Substitutions in a minibinder against ribosomal protein L17

The target was 50S ribosomal protein L17 from Gammaproteobacteria.

Target sequence: MRHRSGKKHYNRTSSHRKAMFMNLSQALIENHTIKTTLTKAKGLRTYVEPLITLCKQDNDARRKLVFSRIRCKKTSKKLFEVVAPALKDRPGGYLRVIKRGFRPGDKAPAAQIEFVKENVSDSEELESLTEETA

Starting minibinder: DREEKKELLKEKFPEFVEALKSGDEDAIDEAFNELKSVVSGLEGDEFAFVQEAFVEAMLENSEYEDTLFDVVVLLMEEFQ

This is the structural model for those sequences.
Amino acid sequence: MRHRSGKKHYNRTSSHRKAMFMNLSQALIENHTIKTTLTKAKGLRTYVEPLITLCKQDNDARRKLVFSRIRCKKTSKKLFEVVAPALKDRPGGYLRVIKRGFRPGDKAPAAQIEFVKENVSDSEELESLTEETA
Amino acid sequence: DREEKKELLKEKFPEFVEALKSGDEDAIDEAFNELKSVVSGLEGDEFAFVQEAFVEAMLENSEYEDTLFDVVVLLMEEFQ
């Protein structure tokens, strides 16, 4: 296996990267779908999905942990009270990443990340309503 | 078999945390490689077992939450 895997510091996420994912998480949870780069969408999925699993049981310890990662009471509340109940029967895979070509400005691979929500997957209605209120 | 994988993850995450607490880099590396071995054998919806075991470990060891979060992200990105 890799010679250095056990020598790396596992806690290497920078403050800037954490702040970026906190902001992206807020946007995702508020709007249910967002557009970003492919790299950010994949990172955001792995950041948010464990938080959704944490929210499936609601207690003080879990609320504290989720808030430490989101740093927004409104977003954390929505995760516990709206998002997690809607996904309670799904064991994982709460988010999907959809490739959207390349951004015109910087040519970065673009992607859309959104909740997998079969009962509310009337995408034209949901997307329209979400975009209007943002 | 699925239950066996689930129980192994519930065993291996706390062992990884104990290795972290020890500060022994060789023990940490060994425990991490054991975690990787179990996760590499997961399929489909079995990756939910990783999230469940991670949640339990974080709740009992909040001082290691950053490290455990990074480990879960690494494992999910590599094997899922």

All structures and changes in binding described here were computed rather than measured.

1. The first variant was E25Q+D29R+F54N+D66N. On the binder's second helix, Glu25 grazed target Gly6 and Asp29 had no lasting contact. Binder Phe54, on the third helix, lay against target Pro50, and Asp66, on the fourth, formed salt bridges with target Lys18 and Arg69. Predicted binding was reduced, and no reliable pose emerged. Losing an aromatic contact and acidic groups facing a basic target may have contributed, but no single substitution could be blamed.

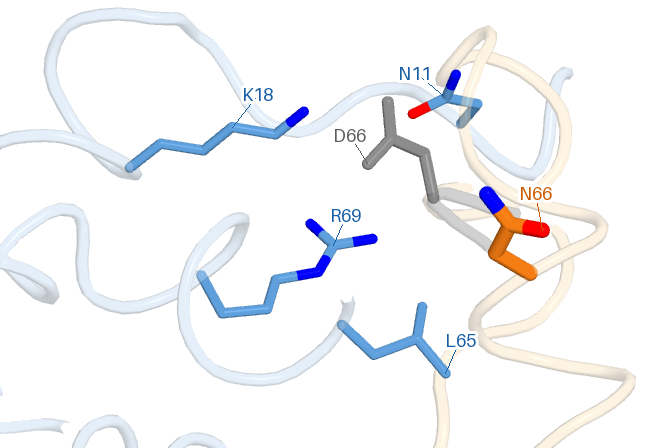
D66N, overlaid on the earlier design's pose near target Asn11, Lys18, Leu65 and Arg69, with the old side chain gray, the new one orange and target residues blue. Throughout, dashed lines are the polar contacts of just the one model drawn; some don't hold up in repeat predictions, and the text doesn't count them.

2. F54W+V55W+T67S+F69D altered the third and fourth helices. Binder Phe54 had rested on target Pro50, Val55 on target Thr53 and Leu54, and Phe69 on target Tyr47, Leu51 and Arg69, while binder Thr67 skimmed target Tyr10 and Asn11. The variant came out behind in the prediction and could not be placed with confidence. Two bulky rings may have crowded the interface, and aspartate probably suited the largely nonpolar site of Phe69 poorly.

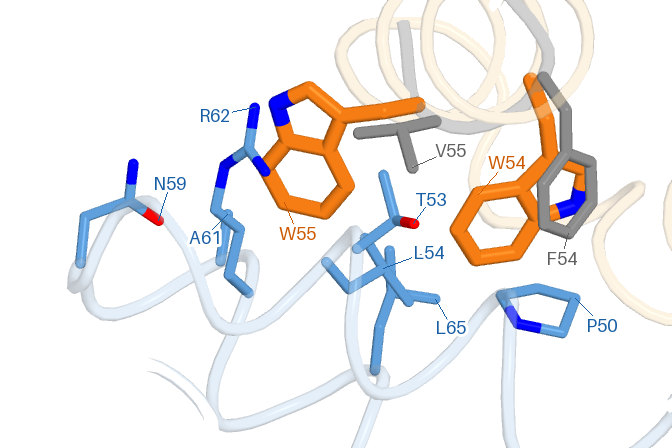
V55W and F54W, overlaid on the earlier design's pose near target Pro50, Thr53, Leu54 and Leu65.

3. E77H replaced a fourth-helix glutamate that packed against and hydrogen-bonded to target Thr46. Predicted binding was essentially unchanged. The histidine only brushed target Lys42, Gly43 and Thr46, while binder Val72 gained contact with target Pro50. The glutamate's hydrogen bond appeared dispensable, and the starting design remained the current lead.

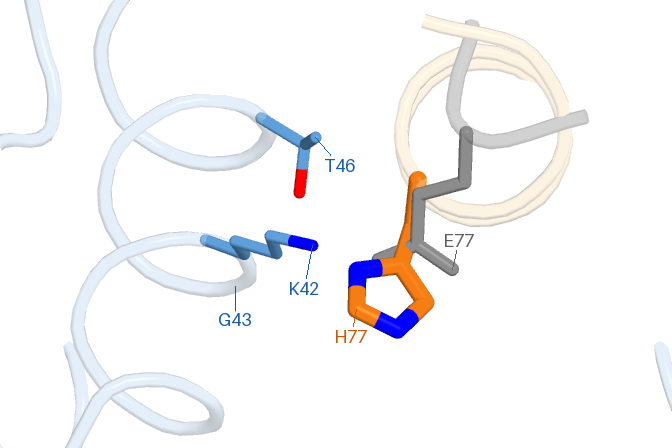
E77H beside target Lys42, Gly43 and Thr46.

4. E25L exchanged the binder glutamate that grazed target Gly6 for a nonpolar residue. The variant was predicted to bind more weakly, with no dependable pose. So faint a contact did not explain the result, although the acid may have been loosely attracted to the target's basic N-terminal segment.

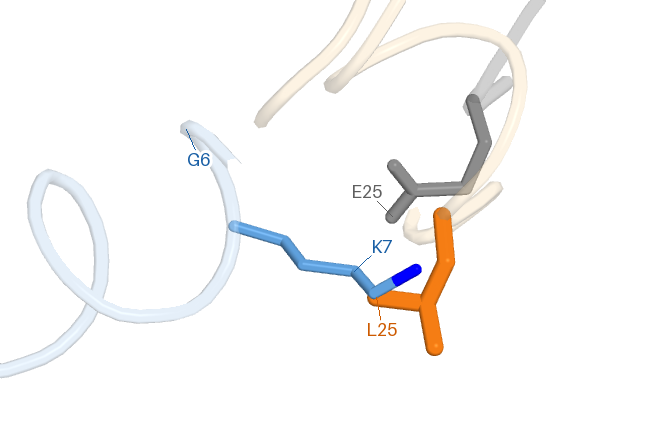
E25L near target Gly6 and Lys7.

5. T67I put a larger, nonpolar side chain where binder Thr67 had skimmed target Tyr10 and Asn11. Predicted affinity held steady. Isoleucine touched the same residues just as lightly, suggesting that the position was too peripheral to bury added surface. The substitution was not retained.

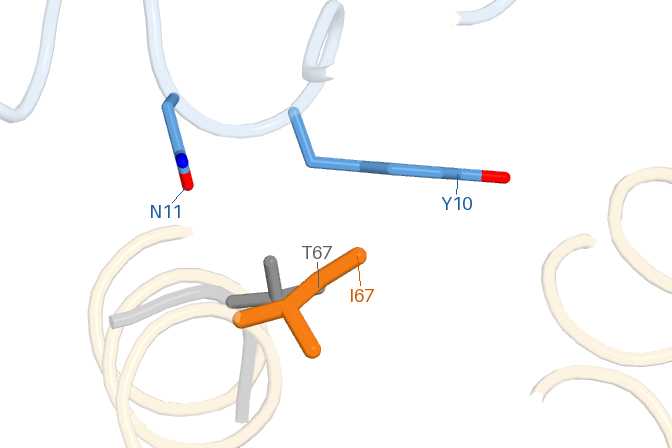
T67I beside target Tyr10 and Asn11.

6. V73M lengthened a fourth-helix side chain that had packed only against target Thr46. Predicted affinity rose sharply. Methionine kept that contact and also reached target Phe21 and Tyr47. Binder Val72 and Met76 gained contact with target Pro50, and binder Thr67 with target Tyr10, while Glu77 lost its packing on target Thr46. The long, flexible chain probably filled an aromatic-lined recess beyond valine's reach. This variant became the current lead.

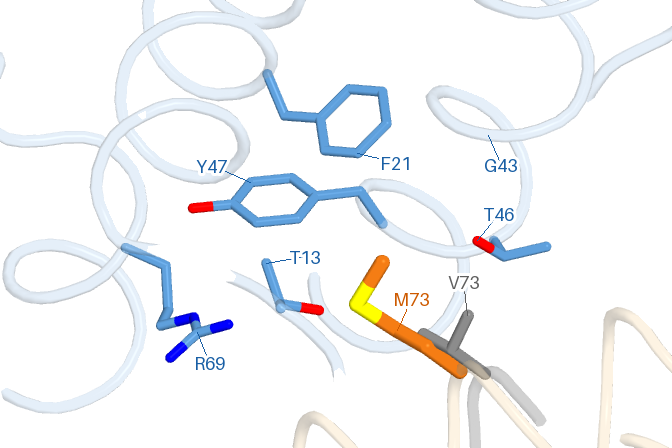
V73M among target Phe21, Gly43, Thr46 and Tyr47.

7. Q51L removed a third-helix amide that lay against target Pro50 and Thr53 and hydrogen-bonded to the latter. Predicted binding was reduced relative to the current lead. Leucine preserved the packing but could not make the hydrogen bond. Binder Phe54 also lost target Pro50, though Phe69 regained target Tyr47. The site seemed to prefer a side chain able to both pack and pair with the threonine hydroxyl.

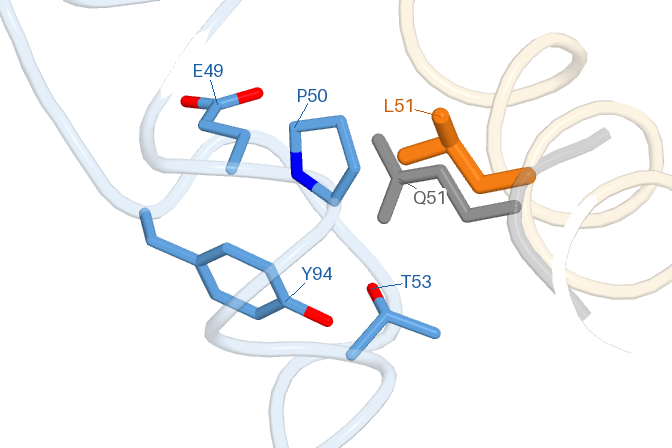
Q51L near target Glu49, Pro50, Thr53 and Tyr94.

8. F69Y added a hydroxyl to the binder ring that, in the current lead, rested on target Leu51 and Arg69. The variant was predicted to bind much more tightly. Tyrosine kept both contacts, packed against target Tyr47 and hydrogen-bonded to its backbone, which probably anchored the ring. Nearby, binder Met73 gained target Gly43, while the third helix gained contacts with target Pro50 and Leu54 and lost those with Pro91. The new current lead carried V73M+F69Y.

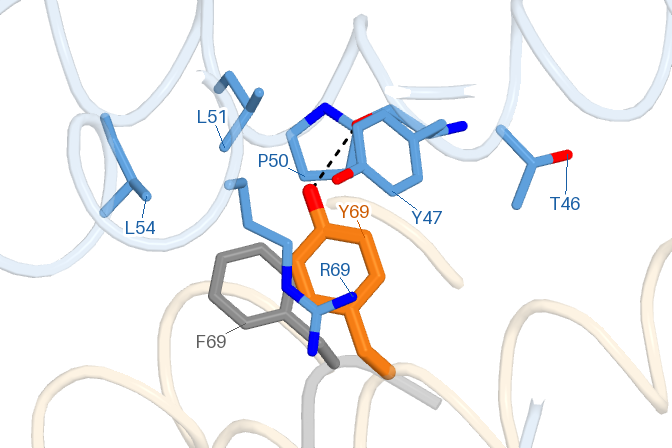
F69Y among target Tyr47, Pro50, Leu51 and Arg69.

9. Y69W enlarged that ring, replacing the tyrosine that contacted target Tyr47, Leu51 and Arg69. Predicted affinity fell steeply. Tryptophan lay against target Pro50, Leu51 and Arg69, but both the packing and the hydrogen bond with Tyr47 disappeared, as did the salt bridge from binder Asp66 to target Lys18. The indole was probably too broad for a site that accommodated a six-membered ring.

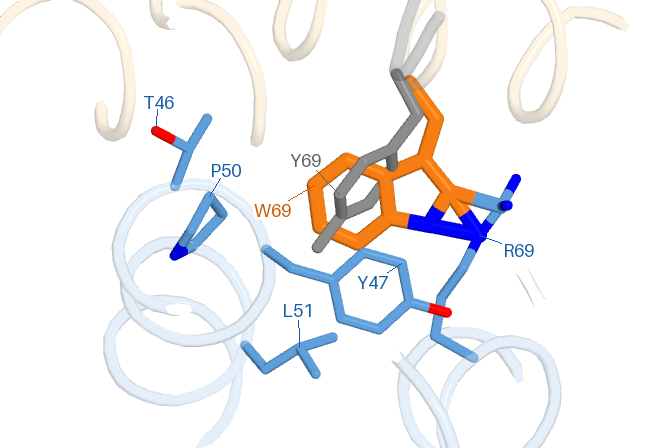
Y69W among target Tyr47, Pro50, Leu51 and Arg69.

10. D70H replaced a fourth-helix aspartate hydrogen-bonded to target Thr13. Predicted binding stayed about the same. Histidine instead bonded to the backbone of target His9 and Arg12 and packed against Tyr10 and Arg12. One way of holding this loop apparently compensated for another, and the current lead kept its aspartate.

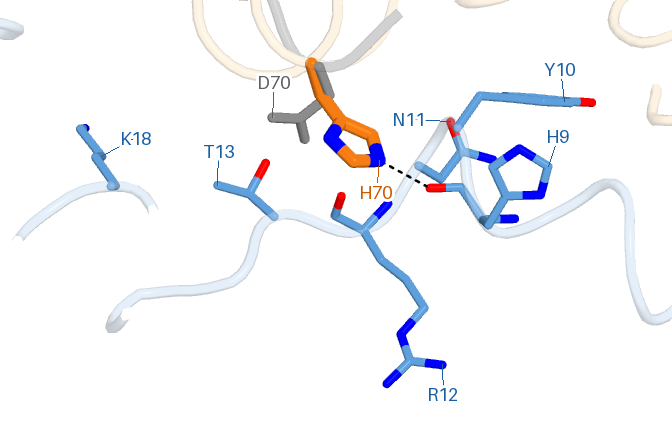
D70H beside the target segment from His9 to Thr13.

11. The next variant was F54Y+D66P+M73P+E77D. Binder Phe54 had contacted target Pro50, and Met73 had nestled among target Phe21, Gly43, Thr46 and Tyr47. Binder Asp66 had formed salt bridges with target Lys18 and Arg69, and Glu77 with target Arg17. The variant came out far behind in the prediction, without a trustworthy pose. Proline lacks the backbone NH used in helical hydrogen bonding, so two prolines may have distorted the fourth helix while removing useful side chains, though neither was tested alone.

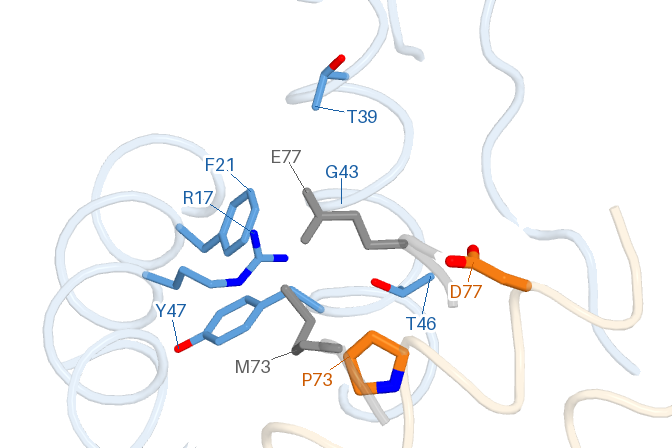
M73P and E77D near target Arg17, Phe21, Thr46 and Tyr47.

12. M76Q placed a polar residue of similar length where binder Met76 lay against target Thr46. Predicted binding was greatly reduced. Glutamine still touched Thr46, but binder Tyr69 lost target Leu51, Met73 lost target Tyr47, and Glu77 lost its salt bridge to target Arg17. New contacts elsewhere, including a hydrogen bond from binder Gln51 to target Glu49, did not compensate. Methionine may have helped to seat the neighboring side chains of its helix.

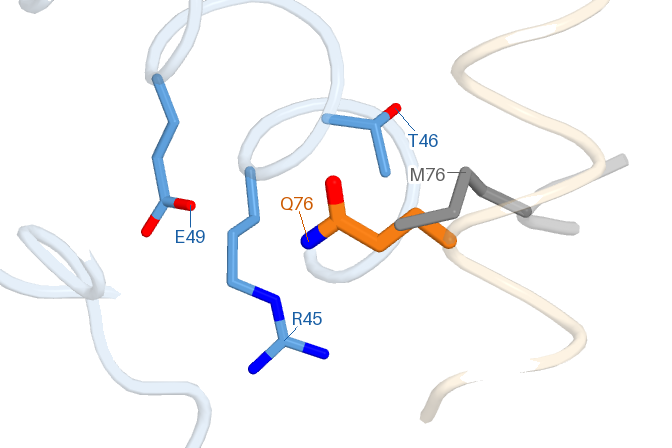
M76Q near target Arg45, Thr46 and Glu49.

13. F47R+M58V+E65S+Y69F spanned the third and fourth helices. Binder Phe47 had no persistent contact, Met58 touched target Leu54, and Glu65 lay on target Leu65 and formed a salt bridge with target Arg69. Binder Tyr69 had its backbone hydrogen bond to target Tyr47 and packed on Tyr47, Leu51 and Arg69. Predicted binding was improved, and the variant became the current lead.

The new Arg47 formed a salt bridge with target Glu49 and lay over target Gly92 and Gly93, despite the like charge of target Arg45 nearby. Binder Val58 met target Leu65, which Ser65 only grazed, and Phe69 packed on target Leu51, Leu54 and Arg69. Binder Ala48 regained target Pro91. The arginine's contacts may have offset the loss of the tyrosine's hydrogen bond, but the gain could be assigned only to the four substitutions together.

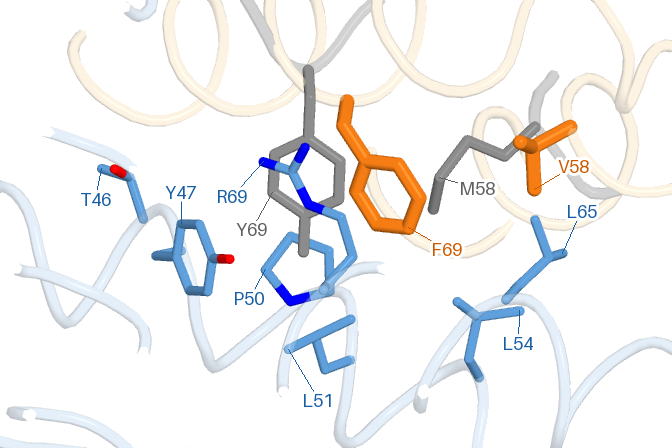
Y69F and M58V near target Tyr47, Leu51, Leu54, Leu65 and Arg69.

14. V72Y introduced a large ring where binder Val72 rested on target Pro50. Predicted affinity fell. Tyrosine touched both Pro50 and Thr46 of the target, and binder Asp66 regained a salt bridge to target Arg69. However, binder Ala48 lost target Pro91, and Gln51 lost its packing on target Glu49 and Thr53. The added bulk may have nudged the third helix out of position.

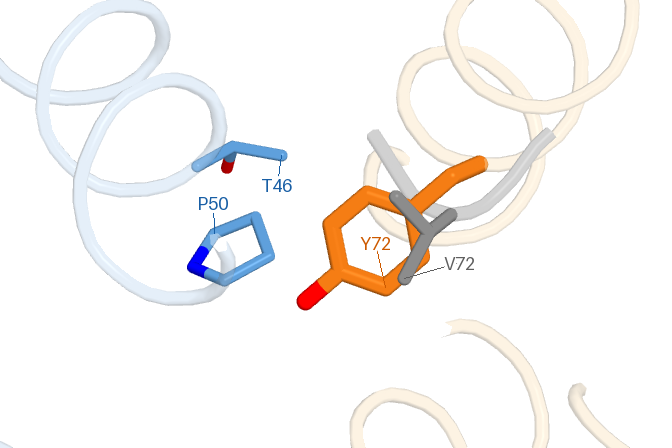
V72Y beside target Thr46 and Pro50.

15. E52N shortened and neutralized a third-helix residue that made only glancing contact with target Thr53. The variant was predicted to bind more weakly. Asparagine touched Thr53 just as lightly, and binder Gln51 lost target Pro50, although binder Asp29 and Asp66 gained salt bridges to target Lys8 and Arg69, respectively. The contacts gave no clear explanation, but asparagine's lower helix propensity or the lost charge may have mattered.

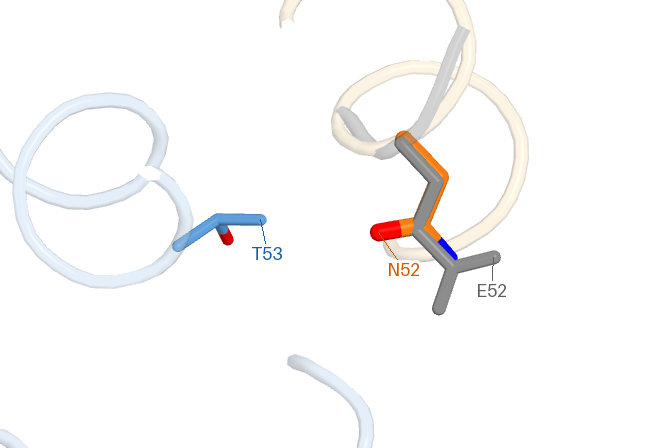
E52N beside target Thr53.

16. N33M changed a second-helix residue with no sustained target contact. Predicted binding was about unchanged. Methionine found no steady partner either, presumably because the position lay outside the interface, and it was not carried forward.

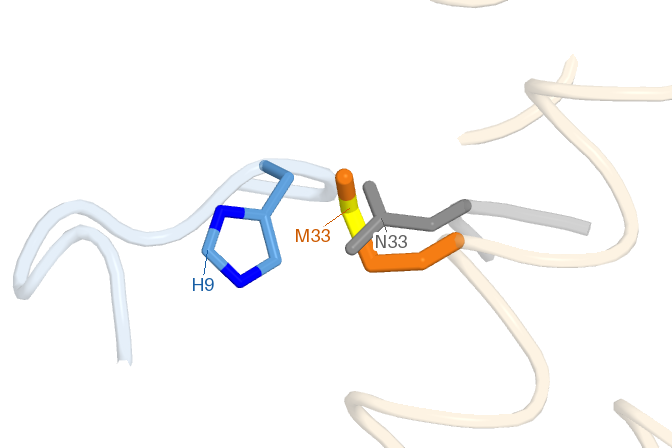
N33M with target His9.

17. In E25Y+D29N+L59M+M76V, the original Glu25 had no regular partner, whereas binder Asp29 hydrogen-bonded to target Tyr10. Binder Leu59 had packed on target Ala61, Arg62 and Leu65, and Met76 on target Thr46. Predicted affinity dropped markedly. Binder Tyr25 brushed target Lys7, while Asn29 and Val76 kept their predecessors' contacts. Met59 touched target Leu54 and Arg62 but not Ala61 or Leu65, and binder Gln51 lost its hydrogen bond to target Thr53. The result was consistent with the earlier cost of replacing Met76, but the other substitutions could also have contributed.

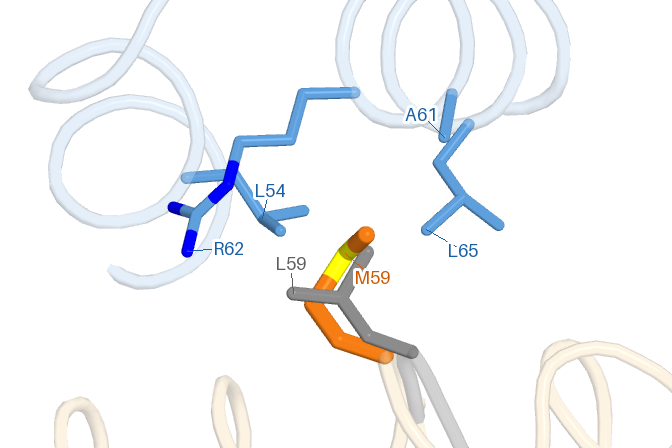
L59M among target Leu54, Ala61, Arg62 and Leu65.

The best design overall was variant 13, which differed from the start by F47R+M58V+E65S+V73M, position 69 having returned to phenylalanine. It was predicted to bind much more tightly than the starting design, with a confidently modelled interface.

Final minibinder: DREEKKELLKEKFPEFVEALKSGDEDAIDEAFNELKSVVSGLEGDERAFVQEAFVEAVLENSEYSDTLFDVVMLLMEEFQ

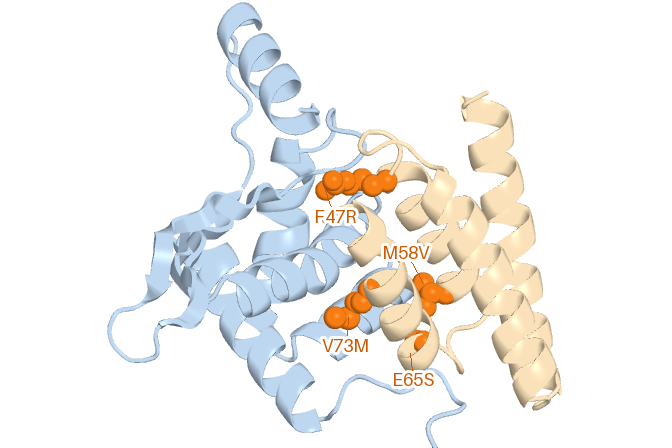
The whole final complex, with the target pale blue, the binder pale orange and side chains that differ from the start as orange spheres.

The predictions favored well-fitted nonpolar side chains along the target helix bearing Thr46, Tyr47, Pro50, Leu51 and Leu54. At binder position 73 they favored methionine, long enough to reach target Phe21 and Tyr47, and at 76 another methionine against target Thr46. Position 69 called for a six-membered aromatic ring. Tyrosine was much the stronger in the only direct comparison, and it was never tried alongside the other substitutions of variant 13. Position 72 suited a compact valine over target Pro50. Binder Phe54, Val55, Val58 and Leu59 extended the packing toward target Leu65, while Phe16, Ile28, Phe32, Val71 and Leu74 surrounded target Tyr10.

Around this core, the predictions favored a hydrogen-bonding glutamine at binder position 51 for target Thr53, and accepted aspartate or histidine at 70 for the target loop around Arg12. Binder Arg47 paired with target Glu49, though its separate value was untested. The predictions disfavored oversized rings at binder positions 69 and 72, glutamine at 76, the replacements tried for Glu25 and Glu52, and a combination that put prolines in the fourth helix. Added nonpolar surface at the peripheral positions 33 and 67 brought no predicted gain.